# Antibody variants against an RpiR-family transcriptional regulator from Staphylococcus

Target, an RpiR-family transcriptional regulator from Staphylococcus (possibly one domain of it): MVLDHLINENFEQLTENDLHIMSIIHQHIDEMTSMKIHDLSLLTHTSISTIHRLVKKLGFEGYSDFKFLFKNGKS

Starting antibody Fv, with VH called HC and VL called LC, each numbered sequentially from its first residue: VH: EVQLVESGGGLVQPGRSLTLSCGASGFTFSLGLMHWVRQAPGKGLEWVSGIYGGFSVTGYADSVKGRFIISRDNAKNSLYLHMRSLTAEDTALYYCAKMSIRAEGNAKYFDYWGQGTLVTVSS VL: QSVLTQPPSVSAAPGQKVAISCSGSTSNIGRYAVSWYQQFPGTAPKLLLYDDRPGSSGIPDRFSGSKSGTSATLGITGLQTGDEAVYFCSTYGGGVMSMLFGGGTKLTVL

Backbone model:
């Protein structure tokens, strides 16, 4: 699964809060293609800037780039 | 309060299998970073395996890779260690431990431990 | 066997102080915070410190942690007979969830 791979490759720099966000994304993976960053911010109870920072840690240029992973399905 | 209670230890013959369990309470188990750490009699601590409860992300010590499988059941708040092909070198007290991660210092540490369950591998 | 090296034992009289060392490398202690665990005979390890912070509010101020380069030090002042235990250092081992432990240091309070 792509999310497992991202966690494995970046585990050194992920915080407990980052892992919490990743788990919520996993629970809502079927909705991610249409998930706006504001909606994810509300769902995770985290700031938009926190989500941007996580996405950058994972190696993406931004949230839109990150969302592209979910375009054709589940990971 | 976080509580971890291990069970399933016992005397087994070399080459046999055994499954350990850890019942957890006092935190959201499905988000837990859970580990097995063992201690041979009179020896130090050795990390064995870890699992992140939100995913199928697992890690294993080289000494057990391919023989041990860590798993969890979130509905039962339970962590498992399935041990196969046991040898005398696996004789130890097996602890269930919960990891915390902090951004400052990139600190990773075990803030809660169970009391352990003893596995003795002997003819 | 341990990637992290600790002296096997240290001792001092009540009221004195000791330092317990933990030596590693640039790939572990040189990069990551060190945690310390206290283990009394017949009991589970207990988190004492992570980095330079107490593991819980019940940990007395006389326990302190520091590190320099690839070595970490647990300092204990005002030694009490109740401090007799084995002390383990630990740090992140790289990879996914891997953790390293020192071999343990037995503290004797004479």
């Amino acid at each position: 699964m792509v999310l497992d791979h991202l966690i494995n490759e970046n585990f050194e720099q992920l915080t407990e809060n980052d892992l919490h966000i990743m788990s919520i994304i996993h629970q809502h993976i079927d909705e991610m293609t249409s998930m706006k960053i504001h909606d994810l911010s509300l769902l995770t109870h985290t700031s938009i800037s926190t989500i941007h920072r996580l996405v950058k840690k994972l190696g993406f240029e931004g949230y839109s780039d990150f969302k592209f992973l979910f375009k054709n399905g589940k990971s | 309060e976080v509580q971890l209670v291990e069970s399933g230890g016992g005397l087994v013959q070399p080459g046999r299998s055994l499954t350990l369990s850890c019942g957890a309470s006092g935190f959201t188990f499905s988000l837990g970073l859970m580990h097995w750490v063992r201690q041979a009699p009179g020896k130090g601590l050795e990390w064995v395996s870890g699992i992140y409860g939100g995913f199928s992300v697992t890690g294993y010590a080289d000494s057990v890779k391919g023989r041990f499988i860590i798993s969890r059941d979130n509905a039962k708040n339970s962590l498992y260690l399935h041990m196969r092909s046991l040898t005398a070198e696996d004789t130890a007290l097996y602890y269930c431990a919960k990891m915390s991660i902090r951004a400052e210092g990139n600190a990773k540490y075990f803030d809660y431990w169970g009391q352990g369950t003893l596995v003795t591998v002997s003819s | 066997q341990s990637v992290l090296t600790q002296p096997p034992s240290v001792s001092a009289a009540p009221g004195q102080k000791v330092a317990i060392s933990c030596s590693g490398s640039t790939s572990n202690i040189g990069r990551y915070a060190v945690s310390w665990y206290q283990q009394f005979p017949g009991t589970a390890p207990k988190l004492l410190l992570y980095d330079d912070r107490p593991g819980s509010s019940g940990i007395p101020d006389r326990f302190s942690g520091s590190k320099s380069g690839t070595s970490a030090t647990l300092g204990i002042t005002g030694l009490q007979t109740g401090d007799e235990a084995v002390y383990f250092c630990s740090t992140y081992g790289g990879g996914v969830m891997s953790m390293l432990f020192g071999g343990g240091t037995k503290l004797t309070v004479l």

All structures here are models, and whether a change helps, harms or leaves binding alone is a computed judgement, not a measurement.

1. The first variant has valine in place of HC Gly54 and isoleucine in place of LC Met97. It comes out behind the starting design in the prediction, so the starting design remains the baseline. In the baseline, HC Gly54 in CDR-H2 only grazes target His26, while LC Met97 in CDR-L3 packs against target Phe11. Neither new side chain is placed reliably by the model. Less effective cover of Phe11 by the differently shaped isoleucine may contribute, but the two substitutions are not separated.

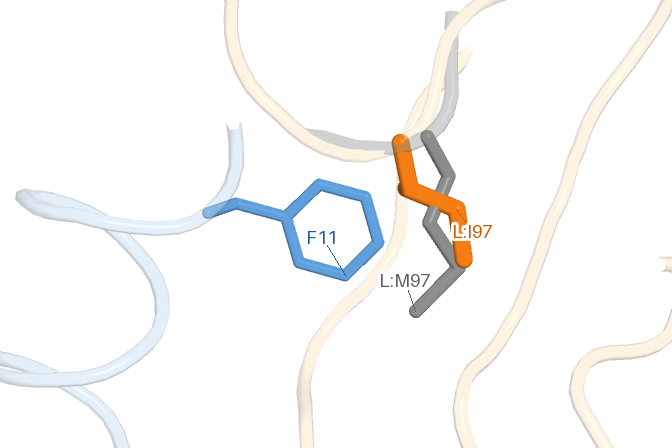
Isoleucine in place of LC Met97, with the old side chain in gray, the new one in orange and target Phe11 in blue. Each close-up shows one of several predicted models, with close polar atoms joined by dashes; the text goes by what most predictions agree on, which may be fewer bonds.

2. This variant has leucine in place of LC Met97 and no other change. Predicted affinity is about the same, and the baseline is kept. Leucine packs on target Phe11 as methionine does, probably because both are nonpolar and of similar size. One contact disappears elsewhere: HC Ile101 in CDR-H3 no longer packs on Phe11.

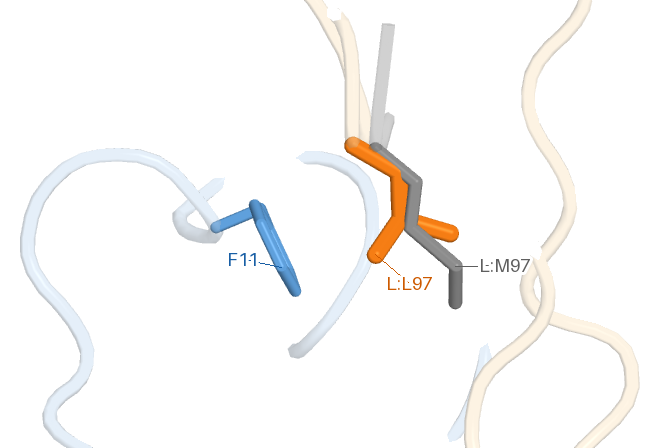
Leucine in place of LC Met97, beside target Phe11.

3. Here lysine stands in place of HC Gly54 and alanine in place of HC Lys98. The variant is predicted to bind far more weakly, and the baseline is unchanged. HC Gly54 has only a marginal contact with target His26, and HC Lys98, in CDR-H3, a marginal one with target Glu16. The positions of both replacements are uncertain in the model. Alanine removes a positive charge near an acidic residue, which may cost something, but the pair does not show how the loss is shared.

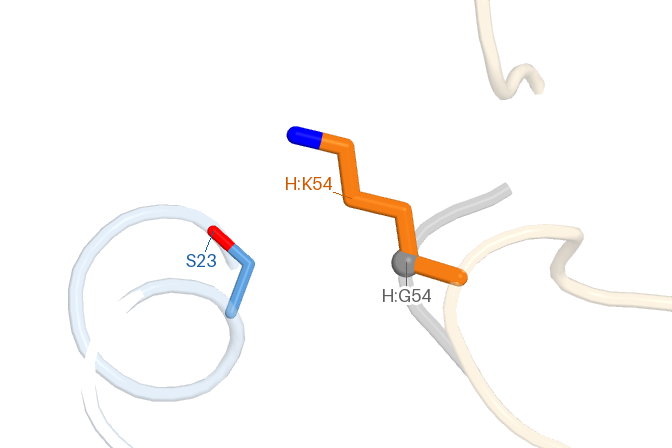
Lysine in place of HC Gly54, with target Ser23.

4. Two light-chain tyrosines change together, with phenylalanine in place of LC Tyr32 and aspartate in place of LC Tyr92. The modelled interface deteriorates greatly, and the baseline stands. Originally LC Tyr32, in CDR-L1, hydrogen-bonds to target Glu12 and packs on it, while LC Tyr92, in CDR-L3, packs on target Phe11 and Glu12. The new contacts cannot be read with confidence. An aspartate would put a negative charge near Glu12 and an ionic group near Phe11, a likely handicap, though the share due to phenylalanine at 32 is unknown.

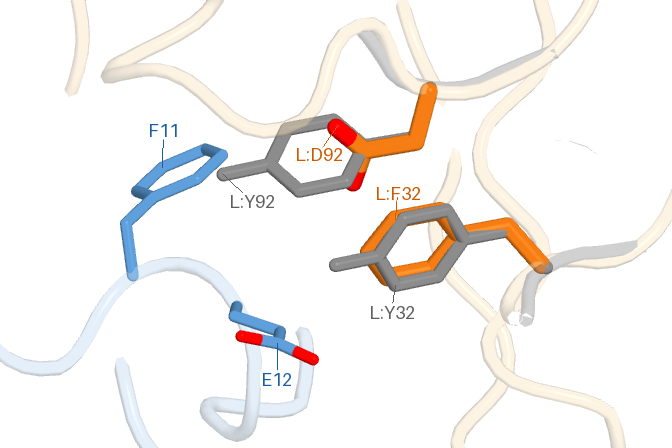
Phenylalanine in place of LC Tyr32 and aspartate in place of LC Tyr92, laid onto the earlier design's pose, with target Phe11 and Glu12.

5. A single substitution puts valine in place of HC Ile101. It is expected to reduce affinity, so the baseline does not change. Isoleucine packs on target Phe11 and Thr15, and its backbone hydrogen-bonds to target Glu16. Valine is also nonpolar but smaller, so it probably fills the space beside Phe11 and Thr15 less well. Its own contacts are not resolved with confidence.

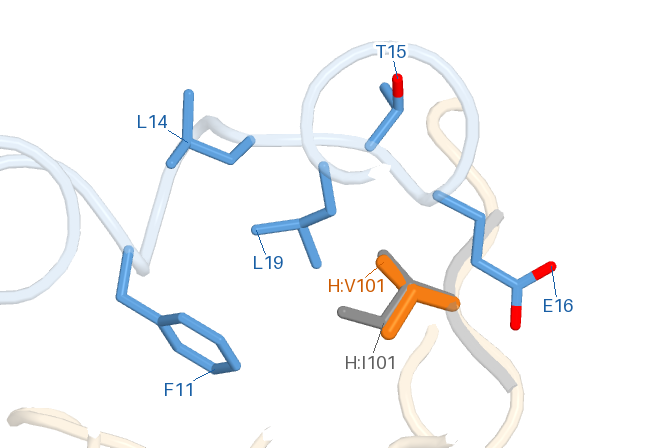
Valine in place of HC Ile101, with target Phe11, Leu14, Thr15, Glu16 and Leu19.

6. Glycine in place of LC Met97 is the only change in this variant. Binding is predicted to weaken, and the baseline is retained. Methionine's packing on target Phe11 depends on its side chain, and glycine has none to offer. That loss of nonpolar surface is the likely reason, although the model gives no dependable placement for the altered loop.

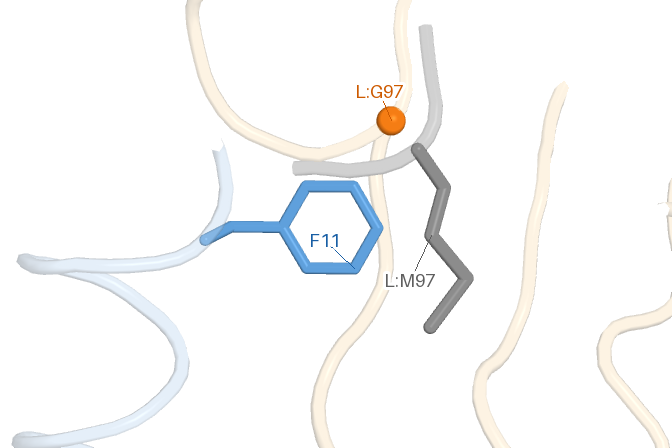
Glycine in place of LC Met97, beside target Phe11.

7. Three substitutions are combined: leucine in place of HC Gly54, lysine in place of LC Arg31 and threonine in place of LC Val96. The prediction shows no real difference, and the baseline is kept. Leucine 54 still only grazes target His26. LC Arg31 forms a salt bridge with target Glu12, whereas lysine makes no lasting contact. At LC 96, valine packs on target Asn8 and threonine on target Phe11 instead. Lysine's retained positive charge near Glu12 may limit the cost, but compensation among the three cannot be excluded.

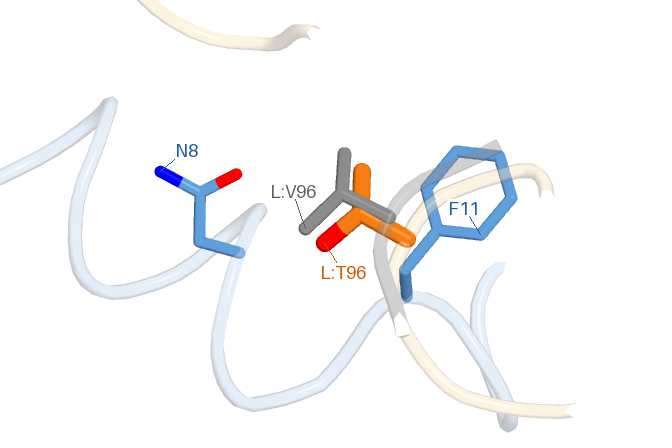
Threonine in place of LC Val96, with target Asn8 and Phe11.

8. Aspartate in place of HC Tyr52 is paired with phenylalanine in place of LC Tyr92. This variant falls far behind in the prediction, leaving the baseline as it was. HC Tyr52, in CDR-H2, packs on target Leu19, and its side chain hydrogen-bonds to that residue's backbone. LC Tyr92 packs on target Phe11 and Glu12. Neither replacement has a trustworthy pose. Charged aspartate is a poor substitute for an aromatic ring against Leu19, which may explain much of the loss, but phenylalanine's effect is not isolated.

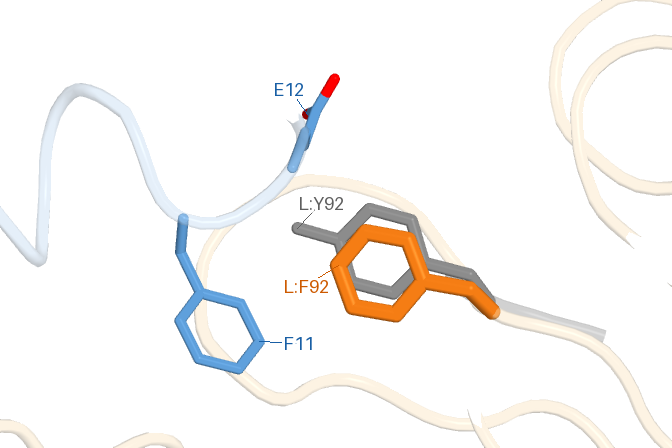
Phenylalanine in place of LC Tyr92, with target Phe11 and Glu12.

9. The same two positions change again, to glutamate in place of HC Tyr52 and threonine in place of LC Tyr92. Predicted affinity decreases sharply, and the baseline stands. The contacts at risk are again those with target Leu19 on the heavy-chain side and with target Phe11 and Glu12 on the light-chain side. Both aromatic rings are gone, one replaced by a charged group and the other by a small polar one, a plausible cause of the loss. The model does not settle the new side chains, and the two effects remain entangled.

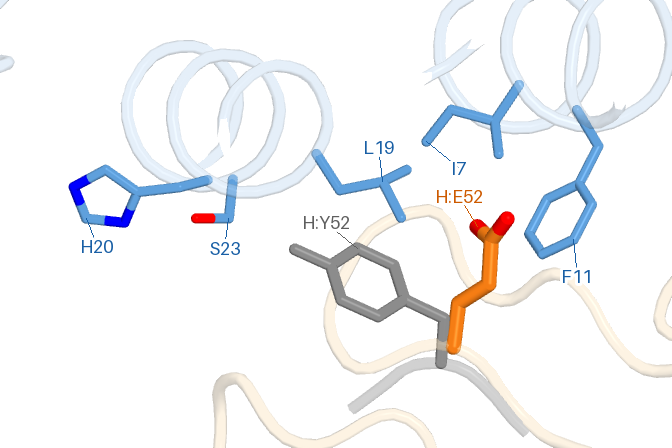
Glutamate in place of HC Tyr52, laid onto the earlier design's pose, with target Ile7, Phe11, Leu19, His20 and Ser23.

10. This variant has histidine in place of HC Phe55 and valine in place of HC Ile101. It is expected to reduce affinity by a large margin, and the baseline is not replaced. HC Phe55, in CDR-H2, packs on target Met1, Leu3, Asp4, Ile7, Met22, Ser23 and His26. Valine 101 alone gives a smaller predicted loss, which suggests that histidine adds a cost of its own. Histidine is aromatic but more polar, so it probably suits the nonpolar members of this group less well. Neither new side chain is confidently placed.

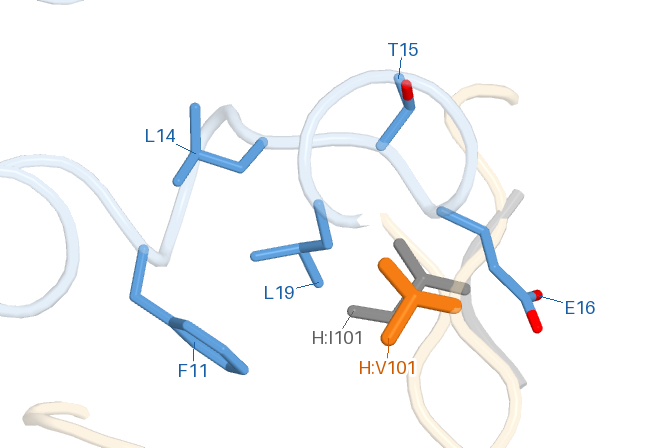
Valine in place of HC Ile101, with target Phe11, Leu14, Thr15, Glu16 and Leu19.

11. Asparagine in place of HC Gly54 accompanies glycine in place of LC Met97. The modelled interface deteriorates, and the baseline holds. Glycine 97 alone gives a loss of similar size, so the missing nonpolar contact with target Phe11 may be enough to account for this one. Asparagine 54, near target His26, shows no clear additional effect, and its contacts are unresolved.

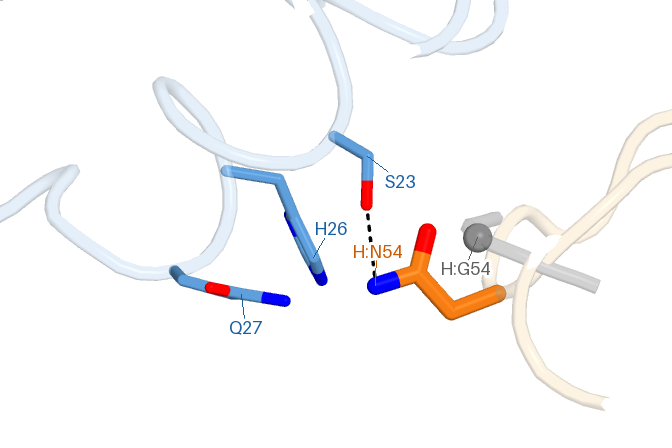
Asparagine in place of HC Gly54, with target Ser23, His26 and Gln27.

12. Leucine in place of HC Gly54 and lysine in place of LC Arg31 appear without any change at LC 96. Predicted binding is essentially unchanged, and so is the baseline. Leucine now packs on target Ile7 and His26, while lysine only skims target Glu12 where arginine forms a salt bridge. The added nonpolar contact may offset the weaker charge pairing, though neither substitution is tested alone.

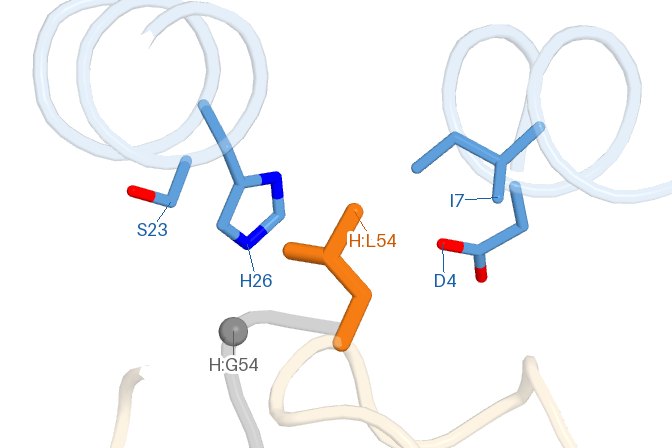
Leucine in place of HC Gly54, with target Asp4, Ile7, Ser23 and His26.

13. Threonine in place of LC Tyr92 is now the sole substitution. It is predicted to weaken binding severely, and the baseline remains. Because nothing else changes, the loss belongs to this position. Tyrosine packs on both target Phe11 and Glu12. Threonine is smaller and has no aromatic ring, so it probably cannot cover the same surface. Its pose is not well defined.

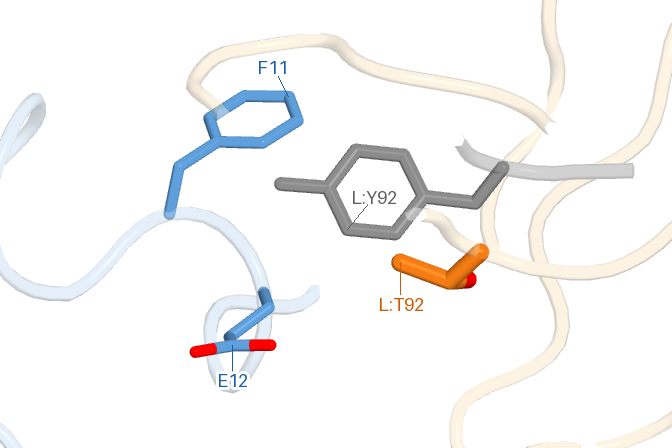
Threonine in place of LC Tyr92, with target Phe11 and Glu12.

14. Three heavy-chain residues change at once: isoleucine in place of HC Leu33, tryptophan in place of HC Tyr52 and asparagine in place of HC Ile101. The variant comes out far behind in the prediction, and the baseline persists. HC Leu33, in CDR-H1, packs on target Phe11 and Leu19; HC Tyr52 contacts Leu19; HC Ile101 contacts target Phe11, Thr15 and Glu16. Polar asparagine is a doubtful match for Phe11, but the poses are uncertain and the blame cannot be divided.

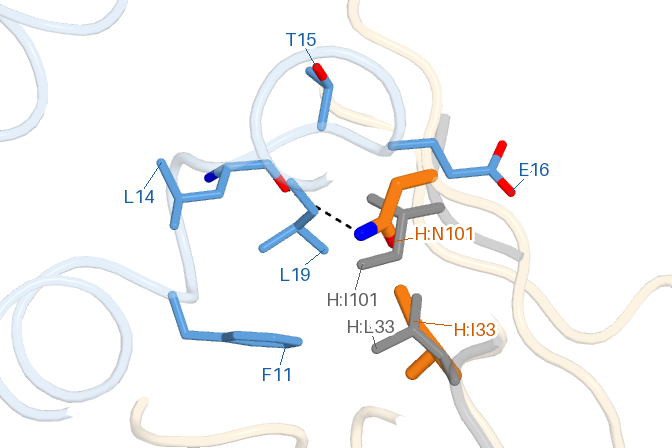
Isoleucine in place of HC Leu33 and asparagine in place of HC Ile101, with target Phe11, Leu14, Thr15, Glu16 and Leu19.

15. Asparagine in place of HC Tyr52 is combined with isoleucine in place of LC Tyr92. A large drop in affinity is predicted, and the baseline is unaltered. Asparagine is polar and lacks the ring that packs on target Leu19. Isoleucine is nonpolar but not aromatic, so it may be a poor replacement beside target Phe11 and Glu12. The model supports no firm contacts for either, and their separate effects are unknown.

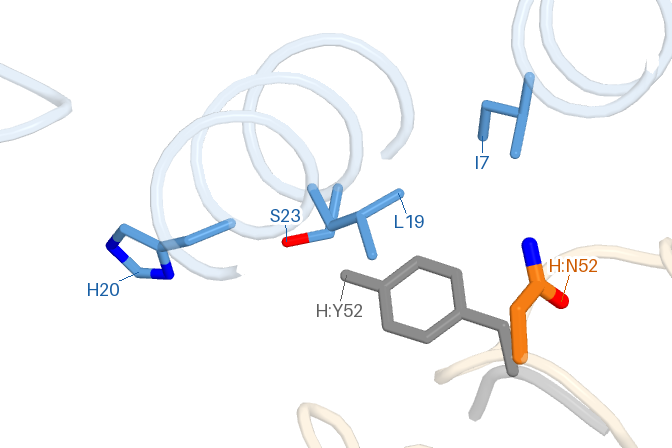
Asparagine in place of HC Tyr52, laid onto the earlier design's pose, with target Ile7, Leu19, His20 and Ser23.

16. Serine in place of HC Gly105, in CDR-H3, is a single substitution. It is predicted to strengthen binding, and the variant becomes the new baseline. Position 105 has no lasting target contact before or after the change. Elsewhere, HC Ile101 loses its packing on target Phe11 and Thr15, and HC Arg102 loses its salt bridge with target Glu16. The listed contacts therefore do not explain the gain.

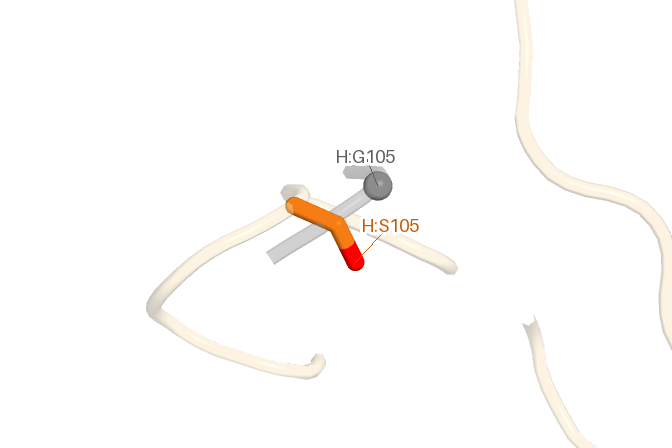
Serine in place of HC Gly105, with no target residue close enough to be drawn.

17. Built on serine 105, this variant has threonine in place of LC Val96 and leucine in place of LC Met97. It comes out ahead in the prediction and becomes the baseline. Threonine hydrogen-bonds to target Asn8 and packs on target Phe11, whereas valine packs on Asn8. Leucine keeps methionine's packing on Phe11, and HC Phe55 gains a contact with target Met1. Threonine's polarity suits the new hydrogen bond, a possible source of the gain, but the pair is not separated here.

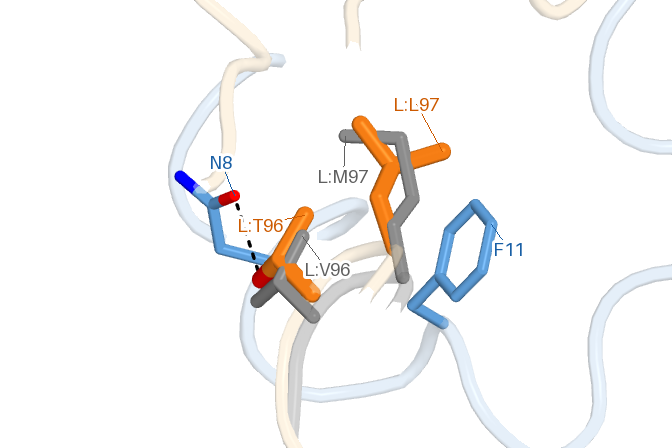
Threonine in place of LC Val96 and leucine in place of LC Met97, with target Asn8 and Phe11.

18. Three heavy-chain substitutions follow: aspartate in place of HC Ser56, proline in place of HC Arg102 and proline in place of HC Asn106. The modelled interface improves greatly, and this variant becomes the baseline. The backbone at HC 56 keeps its hydrogen bond to target Asp4, although the new aspartate brings a like charge close to it. Proline 102 gains a backbone-to-backbone hydrogen bond with target Glu16, where arginine had no lasting contact. Proline 106 still packs on target Gln13 but gives up asparagine's hydrogen bond to the backbone of target Glu12. Elsewhere, HC Met99 and Ile101 now pack on target Phe11, and HC Tyr52 on target Ile7. In exchange, HC Tyr52 loses its hydrogen bond to Leu19, HC Leu33 its packing on Leu19, and LC Thr96 its packing on Phe11. Greater nonpolar cover of Phe11 by the heavy chain may help, but no single substitution can be credited.

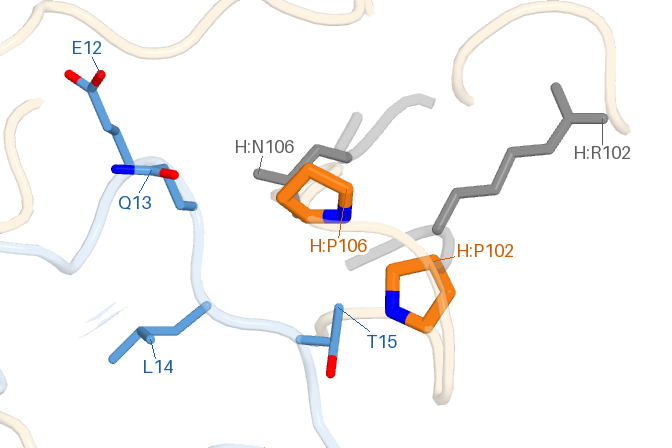
Proline in place of HC Arg102 and proline in place of HC Asn106, with target Glu12, Gln13, Leu14 and Thr15.

The last variant is the overall best, and its binding is predicted to be far stronger than that of the starting design: VH: EVQLVESGGGLVQPGRSLTLSCGASGFTFSLGLMHWVRQAPGKGLEWVSGIYGGFDVTGYADSVKGRFIISRDNAKNSLYLHMRSLTAEDTALYYCAKMSIPAESPAKYFDYWGQGTLVTVSS VL: QSVLTQPPSVSAAPGQKVAISCSGSTSNIGRYAVSWYQQFPGTAPKLLLYDDRPGSSGIPDRFSGSKSGTSATLGITGLQTGDEAVYFCSTYGGGTLSMLFGGGTKLTVL

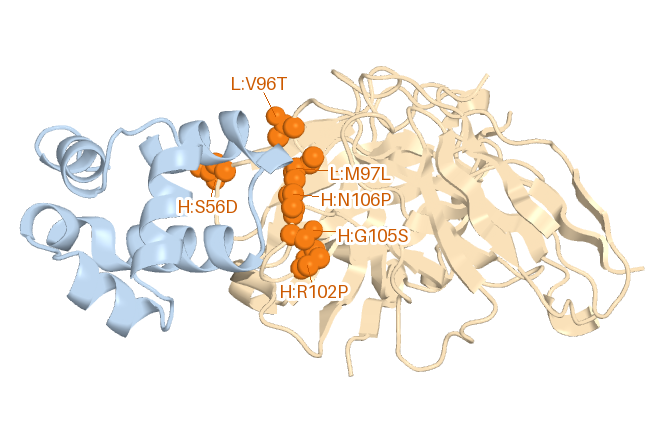
The whole final complex, with the target in pale blue, the binder in pale orange and the side chains that differ from the start shown as orange spheres.

Taken together, the predictions favor a binder that covers target Phe11 with nonpolar and aromatic side chains and meets the polar groups around it. LC 92 calls for tyrosine: threonine alone is severely unfavorable, and every other replacement there sits in a losing combination. The need for its hydroxyl is unresolved, since phenylalanine was tried only alongside aspartate at HC 52. LC 97 wants a sizeable nonpolar side chain. Methionine and leucine serve, glycine does not, and isoleucine is doubtful.

In the heavy chain, isoleucine at 101 is favored over the smaller valine. Phenylalanine at 55 suits the largely nonpolar group around target Ile7 and Met22, and histidine there looks costly. Tyrosine at 52 is the safest choice, although its replacements were always tested with other changes. HC 54 tolerates leucine in two combinations; lysine there remains suspect but unproven.

Near target Glu12, a positive charge at LC 31 is sensible, and lysine appears acceptable alongside leucine at HC 54. Threonine at LC 96 offers a hydrogen bond to target Asn8. Serine at HC 105 is favored for reasons the contacts do not reveal. The two prolines and the aspartate at HC 56 are supported only as a set, and the aspartate's closeness to target Asp4 is a reason for caution. Above all, the predictions advise against trading the aromatic and nonpolar contacts around Phe11, Ile7 and Leu19 for small, polar or acidic side chains.